Substitutions in a minibinder against ribosomal protein eL18

The target is large ribosomal subunit protein eL18 from Nitrososphaerota.

Target sequence: MGKKAIIKMKNQLVLKLVGELKKSSKKNKAPIWAKLAELAVKPSSVKRVVNITRISRLTKENDVIIVPGKVLGTGILLHKITLCSFSISNSAAKKILGAGGKILSFKEMVEKFPTGKDVVIIG

Starting binder sequence: SDEDRTFAALQSLKAILESFAANGSTEEQVRRVIATLDRILDFVDGKIAEGPSEEWDDLAFFGFELKMKAKDQLKALQ

Predicted starting complex, target first:
């Protein structure tokens, strides 16, 4: 079982995400999704880590954001946002939902914001 | 190992969600899967807090993807 099985599952999920993002970039003529696909394949050691404190400082009520990295739960968030990220801790997810916000998959994000206009990338 | 047991639990929940998609389910059944995923992800959060680990990060990624799929299935039942 071990590391090989976990890595295989992770690689399958990343490959699926990259495929969907590249397809959406071409279909919607929106370079943002292709750029996110490039970031998705980077090793986790070089991906950005963003906590709730930073998100709170950089966003306002009803902002729609993408973090191309990991979101961690340190901090306090008092306004609702819509977030999509490559990874999110369960504590961060609870804080975003608790503030009245939403967490979207990339499929949902592309469906709601097909060109990526008005979506802010943080990190 | 804790990683192997966590992975096996997540794979079992993935199979349950696939069976729900193929055969149907109740809202309560999907909510129970979401609750179980939530408990597993809290455990994974604790492991990540102990220090950097690619395995625990990968498991968190897998678990959160399953939670998003389960929420989609719940939405479709409402």
């Amino acid at each position: 079982m071990g590391k090989k099985a976990i890595i295989k599952m992770k690689n399958q999920l990343v490959l699926k995400l990259v495929g969907e993002l590249k397809k959406s970039s071409k279909k919607n003529k929106a370079p943002i999704w292709a750029k996110l696909a490039e970031l998705a394949v980077k090793p986790s050691s070089v991906k950005r880590v963003v906590n709730i404190t930073r998100i709170s400082r950089l966003t306002k009520e009803n902002d729609v954001i993408i973090v191309p990295g990991k979101v961690l739960g340190t901090g306090i968030l008092l306004h609702k946002i819509t977030l999509c990220s490559f990874s999110i801790s369960n504590s961060a997810a609870k804080k975003i939902l608790g503030a009245g916000g939403k967490i979207l998959s990339f499929k949902e994000m592309v469906e709601k914001f097909p060109t990526g206009k008005d979506v802010v990338i943080i990190g | 190992s804790d990683e192997d047991r966590t992975f096996a639990a997540l794979q079992s929940l993935k199979a349950i969600l696939e069976s729900f998609a193929a055969n149907g389910s109740t809202e309560e059944q999907v909510r129970r899967v979401i609750a179980t995923l939530d408990r597993i992800l809290d455990f994974v959060d604790g492991k990540i807090a102990e220090g950097p680990s690619e395995e625990w990060d990968d498991l968190a990624f897998f678990g959160f993807e399953l939670k998003m799929k389960a929420k989609d299935q719940l939405k479709a039942l409402q």

All structures and outcomes here are predictions, with no binding measurements behind them.

The mutant D4E+F61Q ranks worse than the starting design, its parent. On binder helix 1, E4 keeps the hydrogen bond to the backbone of target G2 but leaves target M1. On helix 3, F61 lies against target K10, L13, V14 and F86, whereas glutamine only grazes the target loop from F86 to I88. Lost nonpolar contact may be the cost, though the two substitutions are not tested apart here.

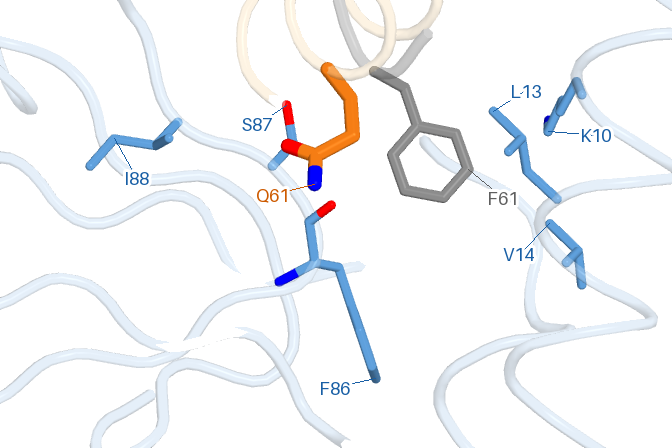
F61Q, with the old side chain in gray, the new one in orange, and target K10, L13, V14 and F86 to I88 in blue. These views use one predicted model apiece and draw its polar contacts as dashes; some don't hold up in repeat predictions, and the text doesn't count them.

D72L leaves predicted affinity about the same. Leucine on helix 3 rests against target E108, replacing an aspartate that sits near this like charge. Relieving that repulsion seems to matter little, and D72 stays.

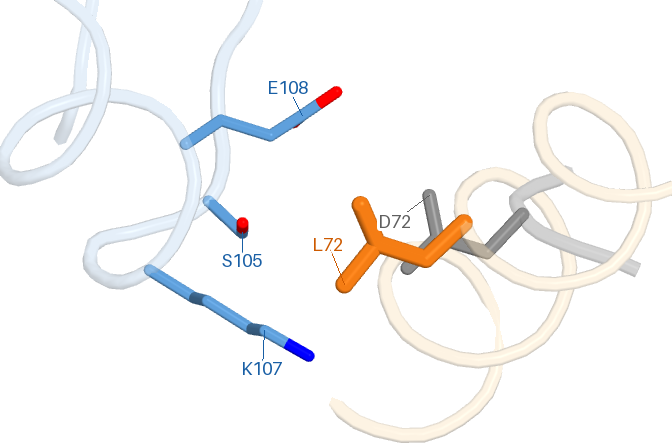
D72L beside target S105, K107 and E108.

L59F is expected to reduce affinity sharply. The parent's L59, on helix 3, contacts target I6, and the mutant cannot be placed reliably on the target. A rigid aromatic ring may be too bulky for this spot.

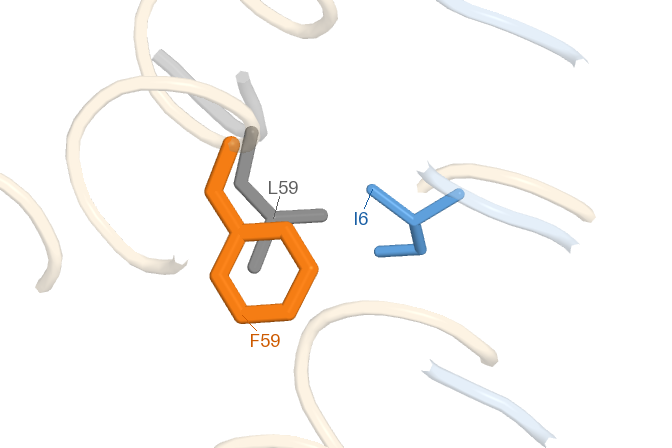
L59F next to target I6.

With E3T, the ranking is essentially unchanged. Glutamate and threonine alike only brush target I6 from helix 1, which suggests a peripheral position. The parent is kept.

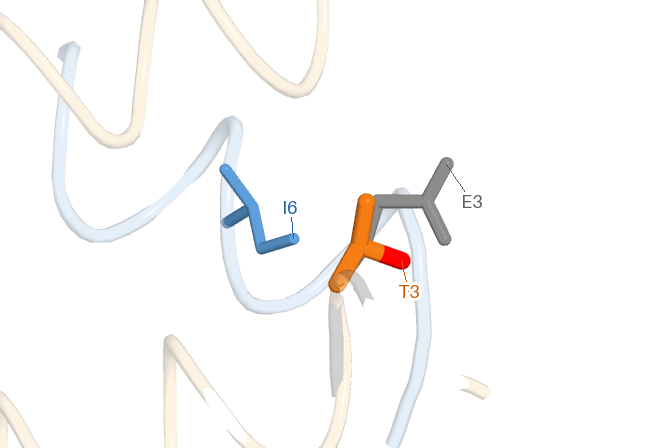
E3T near target I6.

D42S is a predicted loss. Serine on helix 2 preserves the hydrogen bond to target N90 but cannot make the salt bridge to target K94, and binder D38 loses its bridge to that lysine too. The negative charge therefore appears to contribute beyond hydrogen bonding.

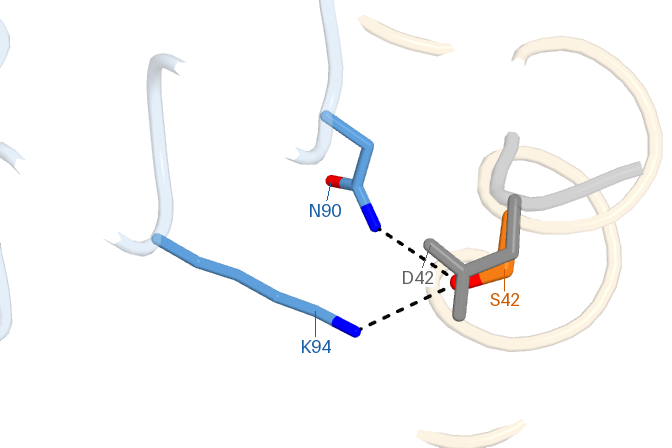
D42S with target N90 and K94.

E3D+D58E ranks far worse. In the parent, E3 hardly reaches the target, while D58 on helix 3 sits against target I6 and K10. The longer acid at position 58 is a plausible cause, but the mutant has no dependable bound model and neither substitution is isolated.

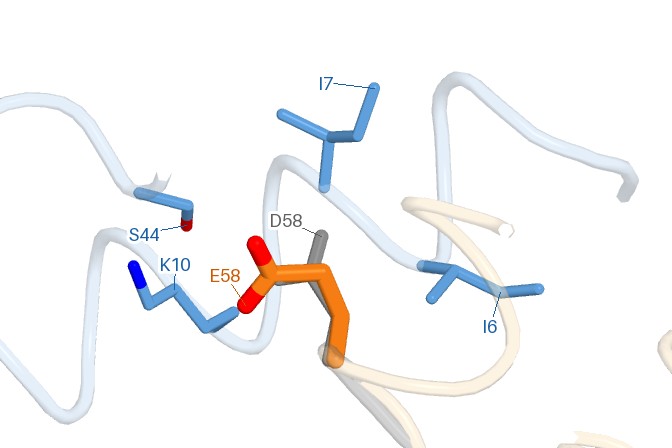
D58E among target I6, I7, K10 and S44.

The K67E mutant is expected to be a much weaker binder. K67 on helix 3 hydrogen bonds to target N90, and no convincing complex emerges once its charge is reversed. Glutamate cannot donate that bond, and it may also be repelled by the binder acids already gathered around target N90.

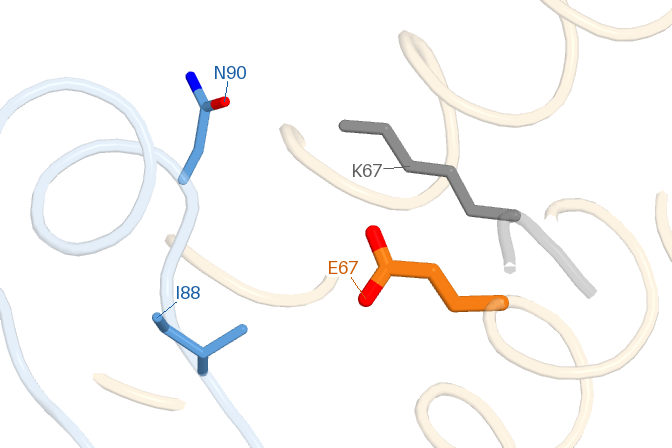
K67E facing target I88 and N90.

D58W+M68W brings a large predicted loss. On helix 3, D58 meets target I6 and K10, and M68 lies along target I103, L104 and S105. Tryptophan could crowd either site, but the mutant's placement is too uncertain to show which.

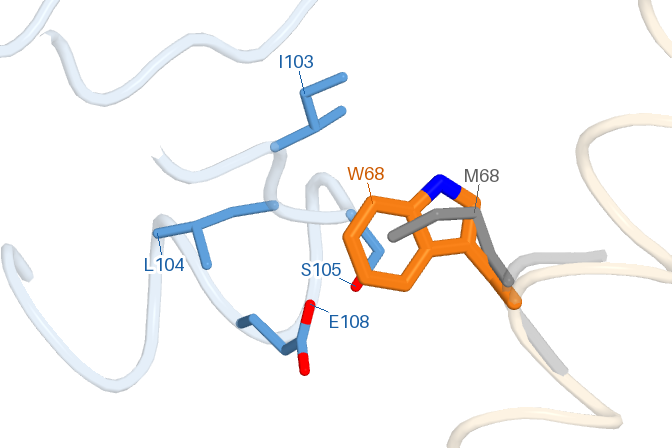
M68W alongside target I103, L104, S105 and E108.

F7L ranks far below the parent. The phenylalanine on helix 1 spans target M1, A5, I6 and M9, of which leucine reaches only A5 and I6. A new salt bridge from binder E55 to target K3 does not compensate, so the ring's broad nonpolar coverage seems important.

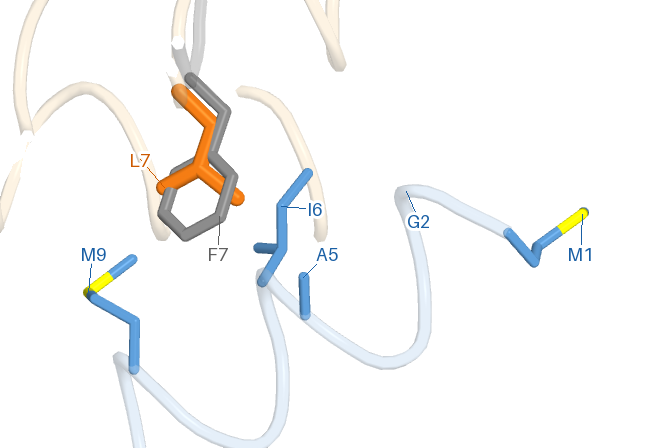
F7L against target M1, G2, A5, I6 and M9.

E65M+K69E is expected to enhance affinity, and it becomes the parent. On helix 3, methionine settles onto target L13, which glutamate scarcely touches. K69E removes a positive charge near target K16, although E69 makes no stable contact in this model. Elsewhere, binder F64 gains contact with target F86 and S87, and binder K71 hydrogen bonds to the backbone of target I103, while binder D38 and D45 give up some contacts. Better nonpolar packing and less repulsion are both reasonable explanations, and the credit cannot be divided.

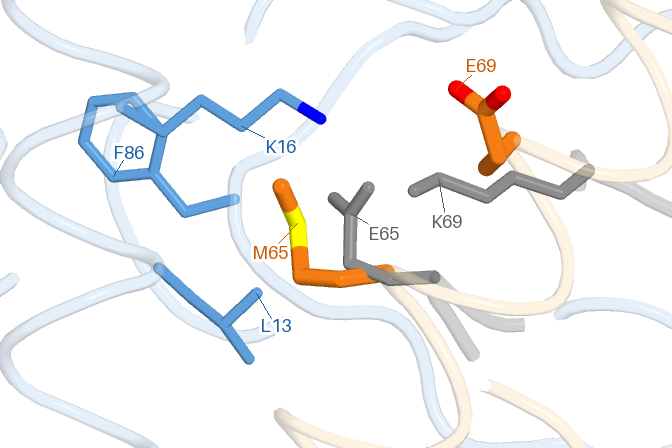
E65M+K69E with target L13, K16 and F86.

F61Y ranks worse than this new parent. Tyrosine keeps target K10 and V14 but trades target L13 for S87, and binder D58 no longer packs against target K10. The added hydroxyl may shift the large ring into a poorer fit.

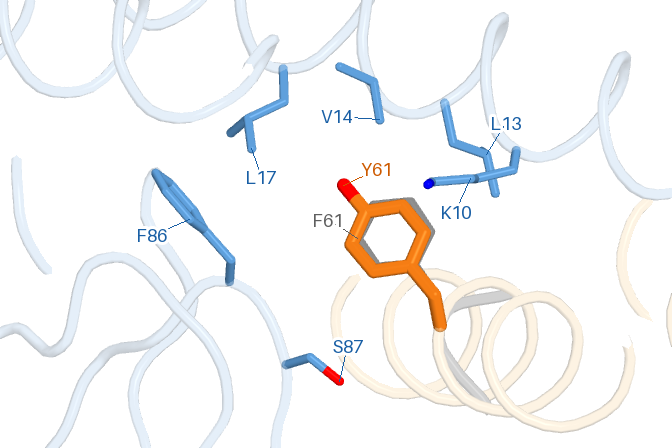
F61Y amid target K10, L13, V14, L17, F86 and S87.

F61Q alone is a predicted gain and is carried forward. Glutamine touches target K10 and S87, giving up target L13 and V14. Binder K14 now lies against target M9 and L13 and hydrogen bonds to target Q12, while binder D58 loses packing on target I6 and K10. The same substitution ranks worse when paired with D4E in the starting design. Perhaps M65 now covers enough of the nonpolar patch to make a ring dispensable, letting a slimmer, flexible side chain fit better, or perhaps D4E causes the earlier loss.

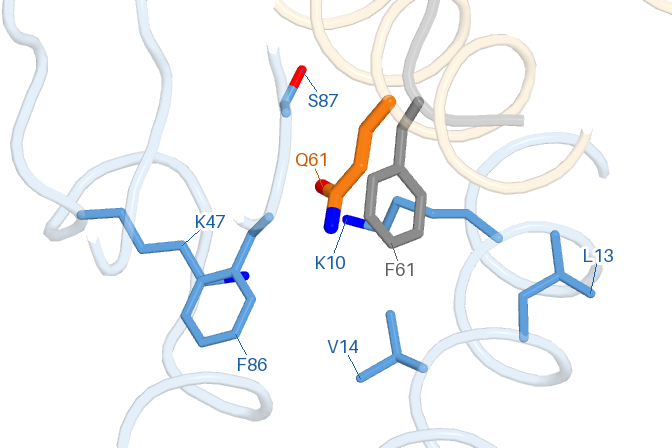
F61Q with target K10, L13, V14, K47, F86 and S87.

D45E makes no appreciable difference to predicted affinity and is not kept. From helix 2, either acid hydrogen bonds to the backbone of target N90 and S91. Glutamate adds contact with target S91, but binder L41 leaves target N90 and binder M68 leaves target L104, so the changes may cancel.

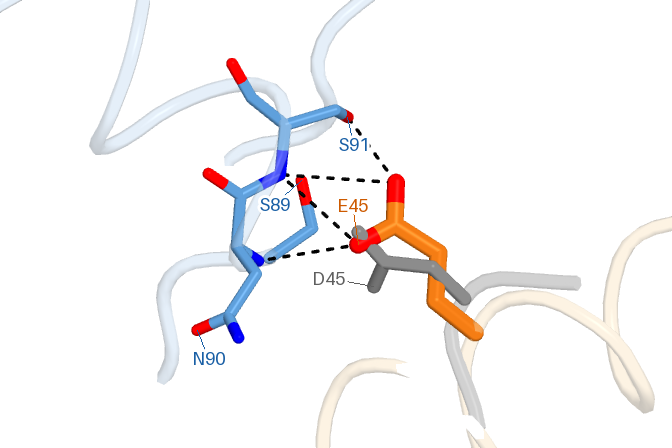
D45E at target S89, N90 and S91.

For D45S+E55F, the predicted loss is large. Serine loses the backbone hydrogen bonds to target N90 and S91, and binder D38 and L41 also lose contact with that asparagine. On helix 3, F55 retains target I6 but not target K3. A loosened helix 2 would fit the tolerance for either acid at position 45, although E55F may share the blame.

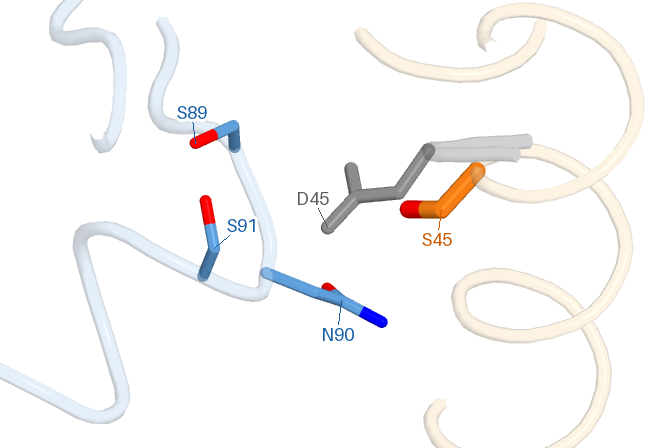
D45S at target S89, N90 and S91.

D58R is expected to give a weaker binder. In the current parent, D58 forms a salt bridge with target K10. Arginine instead rests on target I6 and I7 and brings its positive charge near target K3. Binder Q61 gains a hydrogen bond to target K10, but the charge reversal beside a lysine-rich helix probably outweighs it.

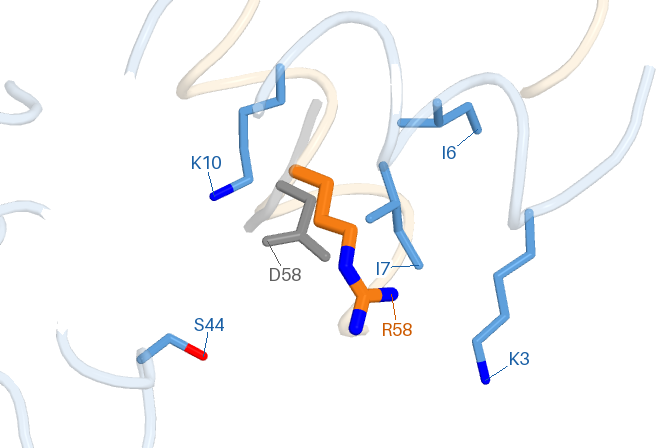
D58R near target K3, I6, I7, K10 and S44.

F62I ranks better and is retained. Isoleucine on helix 3 keeps the phenylalanine's contacts with target M9, K10 and L13 and adds target I6, while binder D58 regains packing against target K10. The compact, branched side chain seems to fit this face of the target helix more closely than the ring does.

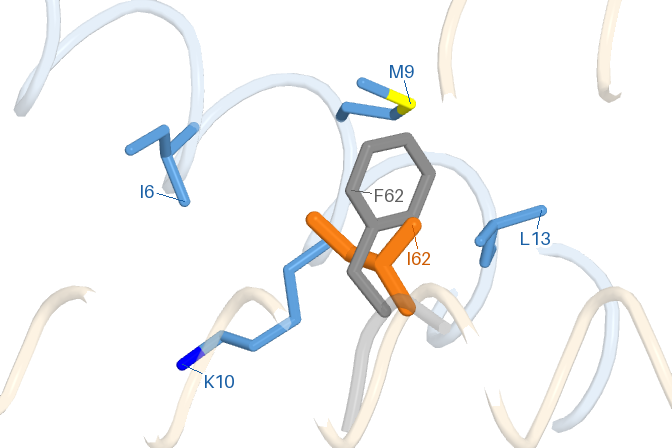
F62I against target I6, M9, K10 and L13.

The best design overall is F61Q+F62I+E65M+K69E, which ranks far better than the start and has a confidently predicted interface.

Final binder sequence: SDEDRTFAALQSLKAILESFAANGSTEEQVRRVIATLDRILDFVDGKIAEGPSEEWDDLAQIGFMLKMEAKDQLKALQ

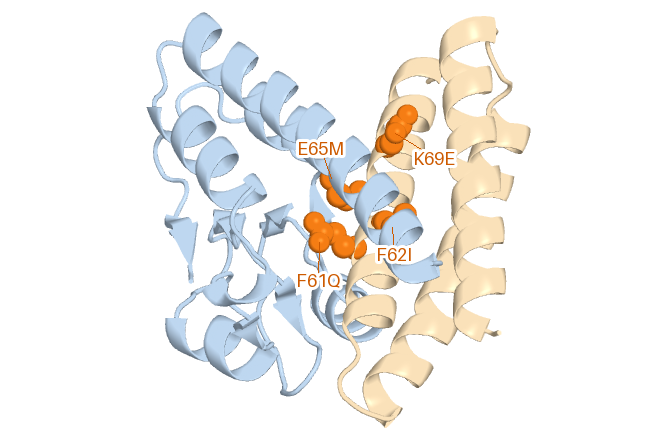
The final complex, with the target in pale blue, the binder in pale orange and the side chains of F61Q+F62I+E65M+K69E as orange spheres.

The predictions favor a binder that covers the nonpolar face of the target helix from A5 to L17 with closely fitting side chains: phenylalanine at binder position 7, leucine at 59, isoleucine at 62 and methionine at 65, the last tested only together with K69E. In that setting, position 61 does better with glutamine than with either aromatic residue tried. Binder F64 and M68 extend the modelled interface over target F86 to I88 and I103 to S105, though neither is varied alone.

Around target N90, S91 and K94, the predictions favor aspartate at binder position 42, an acid of either length at 45, and lysine over glutamate at 67. Acids also appear to suit positions 58 and 69, which pair with target K10 and K16 in the final model. Binder positions 3 and 72 tolerate the substitutions tried. The predictions argue against shrinking F7, putting a ring at 59, removing the charge at 42 or reversing it at 58 or 67. Serine at 45, phenylalanine at 55, glutamate at 58 and tryptophan at 58 or 68 also warrant caution, though that evidence comes only from paired substitutions.